How does an antibody grip a surface where charged side chains sit among greasy ones? Covering a hydrophobic patch generally pays, while burying a charge without a partner is costly. This site on a DUF2513 domain-containing protein from Nitrospira presents both kinds of chemistry.

Target sequence: MTMSIAIDRAHIQRVLTALRERGTRCPLESIEGLCSDLTTDQIFLAVDYLTRKGQVCLTLDTDRNYWVQA

Starting antibody Fv: VH: QVQLQQSGPRLVRPSQTLSLTCAISGDSITELGSEWSWIRQSPSRGLEWLGRTYQVLFWKNDYAVSVKSRITVNPDTSRNQFTLQLNSVTPEDTALYYCARQKFIFGEQYLAFDYWGQGTLVTVSS VL: QSALTQPASVSGSPGQSITISCTGTSSDGEDYDPFSWYQQHPDKAPKVLLYEDSKRASGVSSRFSGSKSGNTASLTISGLQAEDQADYHCSSDLFDSGTVFGGGTKLTVL

Modelled complex:
């Protein structure tokens, strides 16, 4: 329910940069390939933060898959 | 359109738990882009944000450091409402309590409190 | 954590302009999100005026404008009117610290 790992500015910036370089929306799970140096939890926390700050667009399709675009 | 309706006791004894409820209409507590906060106001402290609950990829709660050890904000998705519980109150917790929505929008950092409840003046007194 | 400092009160005459400041008091390197401003009349909940430092909320008069320089946000009210007499609050978010509000400014229109 509530995650206990801390948000890290460097992880946030790493994910944001990768999404900006891509320039198109991508499946949330594909970010692991873009940011192979980060764990799934670190990526999810970064995406959560970026979405909350309006820097990333997070959408959910009809099959319950998340899509992310910066 | 969006309305926040508060309810709960207005008099609480010292050492007890202050409990308030905020019922939401015109939006969903699980709406992506909406965050749900409790804010209080007193002459000595002005407006003071206490905490929030929201869901993006998972449920998160953020709490102000000043109350973090005593506060819980709980979403209730089935009733489309959220609650404040503040434990171990003292007269310093006497304040006008508001619930409020923060909204965020892609392409902007729009984290403003655009809808507020009517306010509940809670007195902590023996 | 860092507070936002506002003047306790300001005053102006009808038709004049006034500016209310809101300054983050943290050391350099603190990340303040873009500022929001709220108007509050007596016995009423706050109402959002500005967000993102300078953008007006829906229905807010163009007499209200905002700016930011460094960690200081400013709210300017031009063409003061009697109904502008109210309390004004600034707010921002800090990384890992949540939302903070300024102490509020009481505007008197004389």
């Amino acid at each position: 329910m509530t995650m206990s790992i801390a948000i890290d500015r460097a992880h946030i910036q790493r994910v944001l940069t990768a999404l900006r370089e891509r320039g198109t929306r991508c499946p949330l799970e594909s970010i692991e390939g873009l940011c192979s140096d980060l764990t799934t939890d670190q990526i999810f926390l970064a995406v959560d933060y970026l979405t909350r700050k309006g820097q990333v667009c997070l959408t959910l399709d009809t099959d319950r898959n998340y899509w992310v675009q910066a | 359109q969006v309305q926040l309706q508060q309810s709960g006791p207005r008099l609480v004894r010292p050492s007890q738990t202050l409990s308030l409820t905020c019922a939401i209409s015109g939006d969903s507590i699980t709406e992506l882009g909406s965050e749900w906060s409790w804010i209080r106001q007193s002459p000595s402290r002005g407006l003071e944000w206490l905490g929030r609950t929201y869901q993006v990829l998972f449920w998160k709660n953020d709490y102000a450091v000043s109350v973090k050890s005593r506060i819980t904000v709980n979403p209730d998705t089935s009733r489309n409402q959220f609650t404040l519980q503040l434990n171990s109150v003292t007269p310093e917790d006497t304040a006008l309590y508001y619930c409020a929505r923060q909204k965020f929008i892609f392409g902007e950092q729009y984290l403003a409190f655009d809808y507020w409840g009517q306010g509940t003046l809670v007195t902590v007194s023996s | 954590q860092s507070a936002l400092t506002q003047p306790a009160s300001v005053s102006g005459s009808p038709g004049q302009s006034i500016t209310i400041s809101c300054t983050g008091t943290s050391s350099d390197g603190e990340d303040y999100d873009p500022f929001s401003w709220y108007q509050q009349h007596p016995d009423k909940a706050p109402k959002v005026l500005l967000y993102e430092d300078s953008k007006r909320a829906s229905g807010v008069s163009s007499r209200f404008s905002g700016s930011k320089s460094g960690n200081t946000a400013s709210l300017t009210i031009s063409g003061l009117q009697a109904e502008d007499q109210a309390d004004y609050h600034c707010s921002s978010d800090l990384f890992d610290s949540g939302t903070v509000f300024g102490g509020g400014t009481k505007l008197t229109v004389l």

Every structure and outcome here comes from comparing computer predictions, and none is measured. Numbering is sequential along each chain, and antibody residues are marked heavy or light. Each mutant is compared with the template, the best design up to that point.

## Heavy Glu35

True or false: would tryptophan in place of heavy Glu35 boost affinity? False; predicted affinity falls sharply. This CDR-H1 glutamate lies against target Arg52 and forms a salt bridge with it. Tryptophan removes the charge and adds bulk, and either could be the problem. The mutant cannot be placed reliably on the target, so its new contacts are unknown.

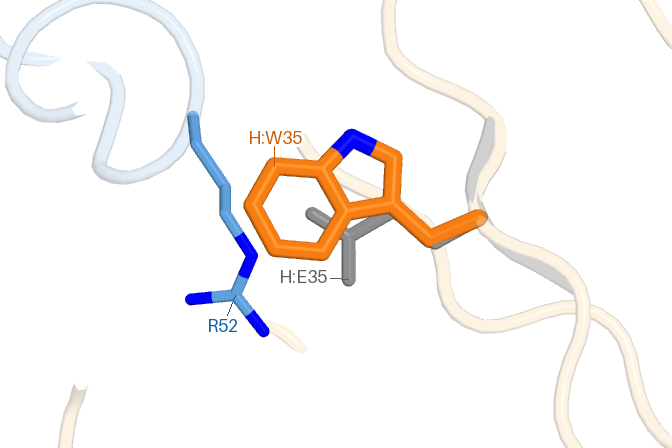
Tryptophan (orange) in place of heavy Glu35 (gray), laid onto the template's pose, with target Arg52 in blue. Each close-up shows one of several predicted models, with close polar atoms joined by dashes; only those that persist from model to model count as bonds in the text.

## Heavy Leu57

Would ordering phenylalanine in place of heavy Leu57 give me a better binder? No, it is predicted to be worse. This CDR-H2 leucine nestles among target Leu28, Phe44, Val47, Leu58 and Tyr66, while its backbone hydrogen-bonds to target Asp48. Phenylalanine reaches the same hydrophobic cluster but loses the hydrogen bond, suggesting that the larger ring fits less comfortably.

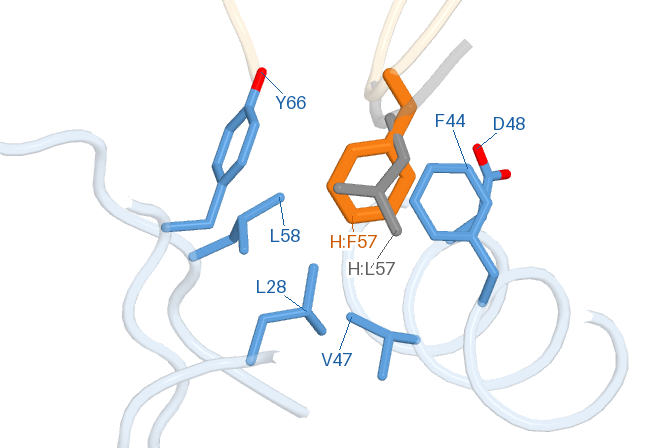
Phenylalanine in place of heavy Leu57, among target Leu28, Phe44, Val47, Asp48, Leu58 and Tyr66.

## Heavy Phe106

Does tyrosine in place of heavy Phe106 raise, lower or preserve binding? It raises predicted binding. In CDR-H3, the phenylalanine rests on target Gln55, Val56, Cys57 and Ala70. Tyrosine stays against Gln55 through Cys57 and now hydrogen-bonds to the backbone of target Ala70. The gain probably comes from keeping the ring while adding a hydroxyl that finds a partner. This mutant becomes the template.

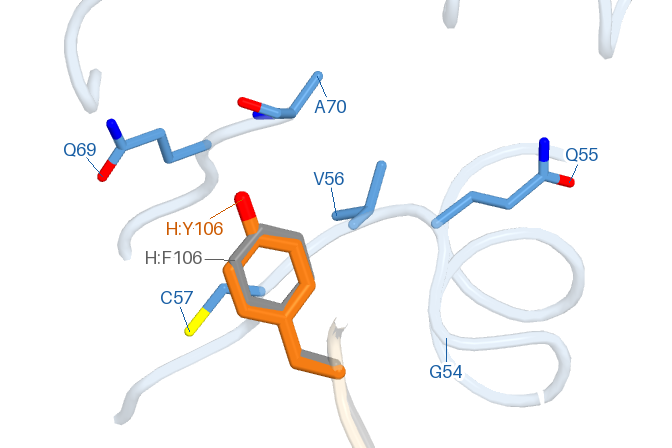
Tyrosine in place of heavy Phe106, beside target Gln55, Val56, Cys57 and Ala70.

## Heavy Lys60

Is it true that serine in place of heavy Lys60 boosts affinity? No; computed affinity stays about level. The CDR-H2 lysine only grazes target Leu45 and Asp48, and serine still brushes the latter. Elsewhere, heavy Asp62 gains a salt bridge to target Arg52, while light Asp31 loses its bridge to target Arg9 and heavy Leu111 leaves target Lys53. These shifts may offset each other, and the lysine stays.

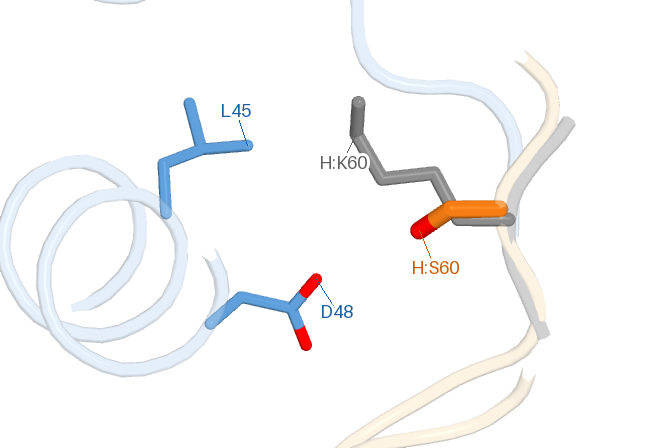
Serine in place of heavy Lys60, near target Leu45 and Asp48.

## Heavy Leu57 again

Would I get a better binder with tyrosine in place of heavy Leu57? No, the prediction is a worse one. Tyrosine keeps leucine's contacts with target Leu28, Phe44 and Tyr66 but loses target Val47 and Leu58. With both aromatic replacements faring worse, this pocket seems to prefer a smaller, branched aliphatic side chain.

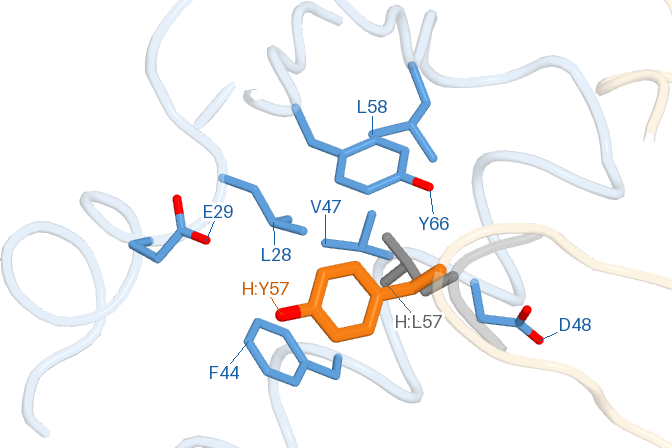
Tyrosine in place of heavy Leu57, with target Leu28, Phe44, Val47, Leu58 and Tyr66.

## Light Asp96

Is binding raised, lowered or preserved by asparagine in place of light Asp96? It is roughly preserved in the prediction. This CDR-L3 aspartate touches target Ile7 and has no salt bridge to the target, which may be why its charge is dispensable here. Asparagine makes no lasting target contact. Heavy Phe58 picks up target Phe44, while light Asp31 loses its bridge to target Arg9. The swap is not kept.

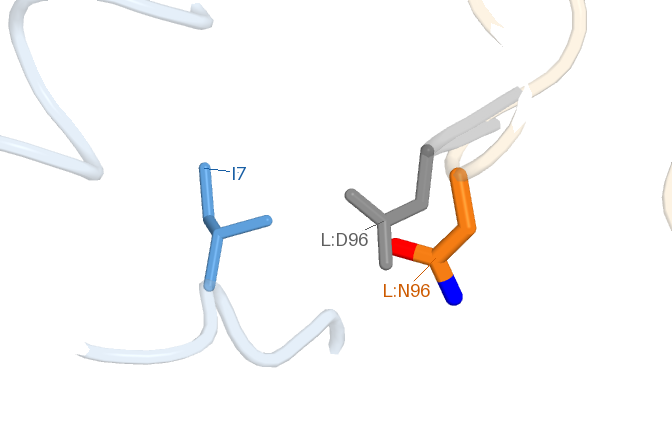
Asparagine in place of light Asp96, near target Ile7.

## Heavy Arg52

True or false: does glutamine in place of heavy Arg52 strengthen binding? False; modelled affinity goes down. This CDR-H2 arginine sits close to the target's own Arg52, so removing a like charge looks attractive. Glutamine only skims that residue, however, and other contacts rearrange. Heavy Tyr110 replaces heavy Leu111 against target Lys53, light Glu30 replaces light Asp31 in bridging to target Arg9, and heavy Phe58 meets target Leu45. These exchanges do not clearly explain the loss.

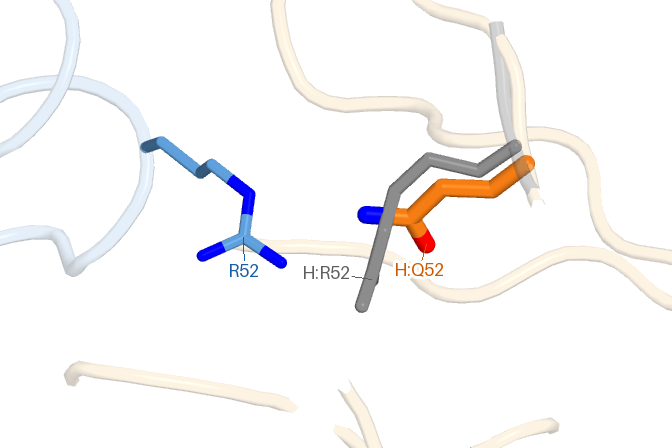
Glutamine in place of heavy Arg52, with target Arg52.

## Heavy Val56, heavy Glu108 and light Phe95

Would ordering isoleucine in place of heavy Val56, lysine in place of heavy Glu108 and leucine in place of light Phe95 give me a better binder? Yes, it is predicted to be better, and all three swaps enter the template.

In CDR-H2, the larger isoleucine keeps valine's contacts with target Asp48 and Thr51 and also reaches target Arg52. The CDR-H3 lysine remains peripheral, brushing target Gly54 as glutamate does, and now target Lys53 too. In CDR-L3, leucine retains target Arg9 and Tyr49 but gives up target Ile7 and Ile12.

Nearby, heavy Leu57 gains packing and a backbone hydrogen bond with target Asp48, and heavy Phe58 reaches target Asp41. Heavy Leu111 parts from target Lys53, and light Asp31 from target Arg9. Closer seating of CDR-H2 is a plausible explanation, but no single swap can take the credit.

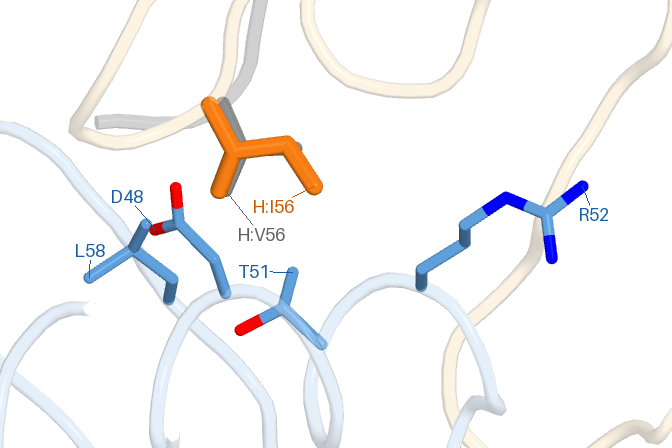
Isoleucine in place of heavy Val56, with target Asp48, Thr51, Arg52 and Leu58.

## Heavy Tyr110

Does proline in place of heavy Tyr110 strengthen binding, weaken it or leave it alone? It strengthens computed binding. The CDR-H3 tyrosine has no consistent contact with the target, whereas proline sits against target Arg52. Proline also restricts the backbone, which may help hold the loop in a suitable shape. The swap is carried forward.

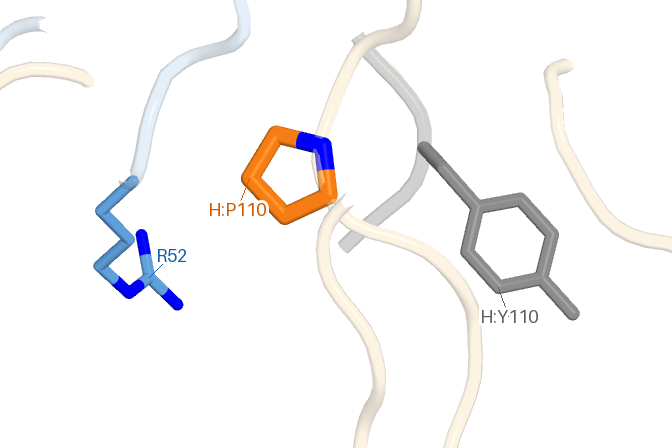
Proline in place of heavy Tyr110, beside target Arg52.

## Light Asp96 revisited

True or false: on this template, would asparagine in place of light Asp96 boost affinity? False; predicted affinity drops steeply. The aspartate now forms a salt bridge with target Arg9. Neutral asparagine instead touches target Ala6 and hydrogen-bonds to the backbone of target Ile7. Light Leu95 also gains target Ile7, but heavy Phe58 loses its contacts with target Asp41, Leu45 and Asp48. A previously harmless swap has become costly, probably because the charge now has a partner.

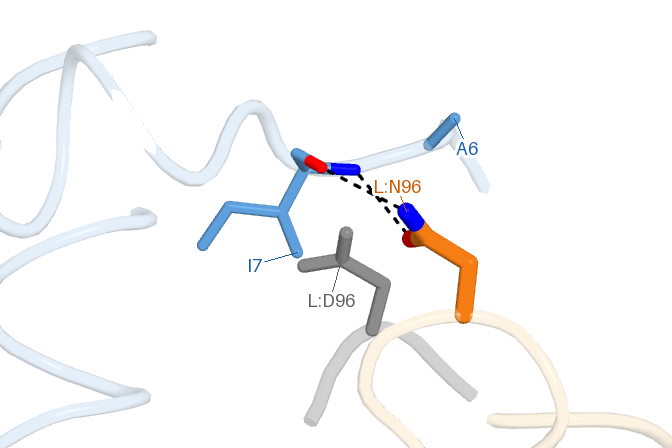
Asparagine in place of light Asp96, near target Ala6 and Ile7, with the template laid onto the new pose.

## Heavy Arg52, Lys60 and Asn61

Would I improve the binder by ordering tryptophan in place of heavy Arg52, isoleucine in place of heavy Lys60 and histidine in place of heavy Asn61? No, expect a far worse binder. Tryptophan lies against target Tyr49 and Lys53, whereas the arginine sits near target Arg52. Isoleucine loses lysine's packing against target Asp48 and only skims target Ser4, Ile5, Ile7 and Leu45. Asparagine merely brushes target Thr2 and Met3, while histidine engages target Ser4 through Ile7 with packing and hydrogen bonds. These new CDR-H2 contacts belong to a different binding pose, and the loss cannot be assigned to one swap.

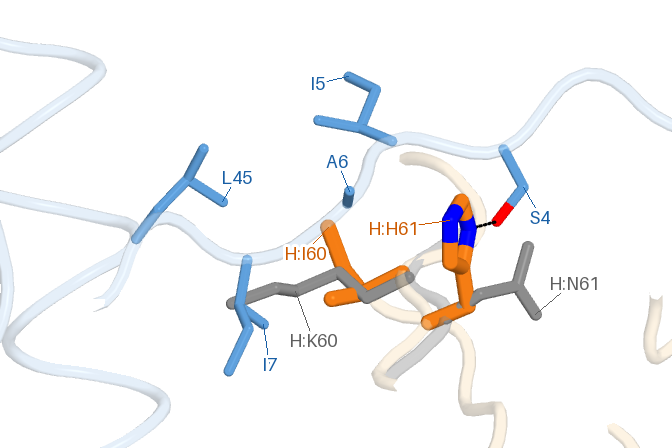
Histidine in place of heavy Asn61 and isoleucine in place of heavy Lys60, near target Ser4 through Ile7 and Leu45, with the template laid onto the new pose.

## Heavy Tyr54, heavy Tyr106 and light Asp96

Does binding rise, fall or hold with histidine in place of heavy Tyr54, phenylalanine in place of heavy Tyr106 and asparagine in place of light Asp96? It is predicted to fall. In CDR-H2, histidine keeps tyrosine's contact with target Arg52 and adds a hydrogen bond to target Asp48, though heavy Leu57 loses its own bond there. Phenylalanine gives up the hydrogen bond to target Ala70, and asparagine again trades the target Arg9 bridge for target Ala6 and Ile7. The latter two choices have each fared worse in single comparisons, so histidine's own effect remains unclear.

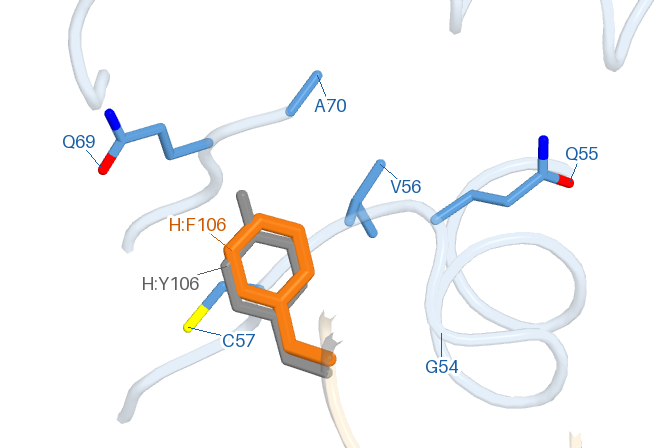
Phenylalanine in place of heavy Tyr106, beside target Gln55, Val56, Cys57 and Ala70.

## Glycine at light Asp96

Is it true that glycine in place of light Asp96 increases affinity? No; modelled affinity is far lower. The salt bridge to target Arg9 disappears, and glycine offers no stable contact in return. Heavy Phe58 also leaves target Asp41, and heavy Pro110 leaves target Arg52. Extra flexibility may contribute, but the similar result with asparagine on this template points to the missing charge.

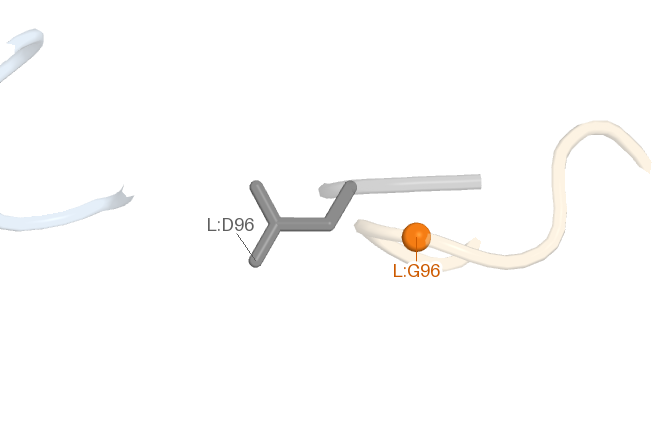
Glycine in place of light Asp96, with the template laid onto the new pose and no target residue near enough to draw.

## Heavy Ile105

Would ordering glutamate in place of heavy Ile105 get me a better binder? No, the prediction is a roughly equivalent one. Either residue at this CDR-H3 position only grazes target Gly54, which probably explains why such different chemistry matters so little. The template keeps isoleucine.

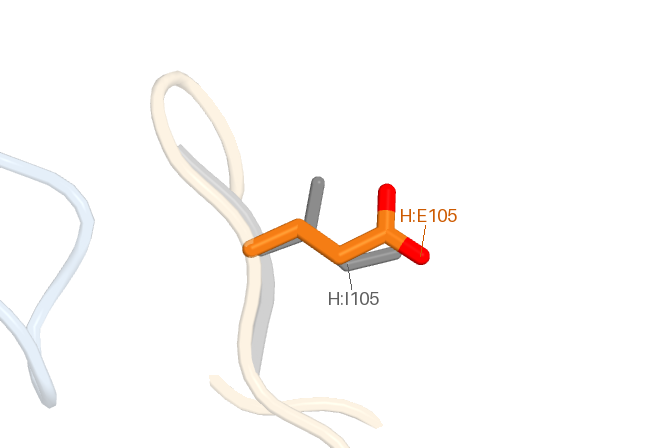
Glutamate in place of heavy Ile105, with no target residue close enough to show.

## Heavy Gln102

Does tryptophan in place of heavy Gln102 raise, lower or preserve binding? It greatly lowers predicted binding. Both residues make only glancing contact with target Arg52, so the local contacts do not explain this. Farther away, heavy Phe58 loses target Asp41, Leu45 and Asp48, while light Asp33 gains target Lys53 and light Leu95 gains target Ile7 and Ile12. The added bulk in CDR-H3 may shift how the antibody sits.

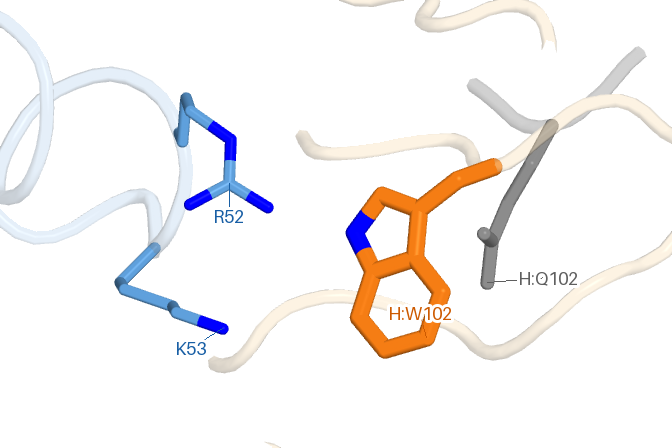
Tryptophan in place of heavy Gln102, near target Arg52 and Lys53.

## What does this target want?

The best design is the template formed by adding heavy Pro110, and it also carries heavy Ile56, Tyr106 and Lys108 and light Leu95. It is predicted to bind far better than the starting antibody, with a confidently modelled interface.

Its sequence: VH: QVQLQQSGPRLVRPSQTLSLTCAISGDSITELGSEWSWIRQSPSRGLEWLGRTYQILFWKNDYAVSVKSRITVNPDTSRNQFTLQLNSVTPEDTALYYCARQKFIYGKQPLAFDYWGQGTLVTVSS VL: QSALTQPASVSGSPGQSITISCTGTSSDGEDYDPFSWYQQHPDKAPKVLLYEDSKRASGVSSRFSGSKSGNTASLTISGLQAEDQADYHCSSDLLDSGTVFGGGTKLTVL

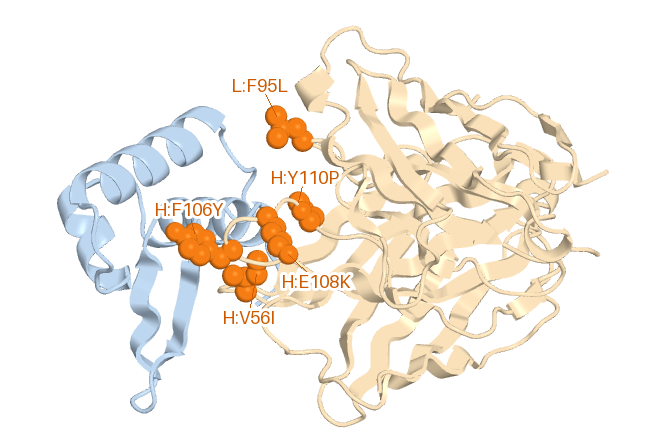
The whole final complex, with the target pale blue, the antibody pale orange and the side chains that differ from the start as orange spheres.

The predictions favor acidic partners for the target's basic residues: heavy Glu35 for target Arg52, light Asp93 for target Arg52 and Lys53, and light Asp96 for target Arg9. Heavy Tyr54, Ile56, Phe104 and Pro110 add aromatic and aliphatic packing around target Arg52. Leucine is preferred at heavy position 57 in the hydrophobic pocket, with heavy Phe58 alongside, and tyrosine at heavy position 106, where it both packs and hydrogen-bonds.

They argue against aromatic rings at heavy position 57, tryptophan at heavy positions 35 and 102, and removing the charge of light Asp96 once it pairs with target Arg9. They also favor keeping heavy Arg52 despite its like-charged neighbor. Heavy positions 60 and 105 each tolerate a swap when only lightly engaged, but with no predicted gain.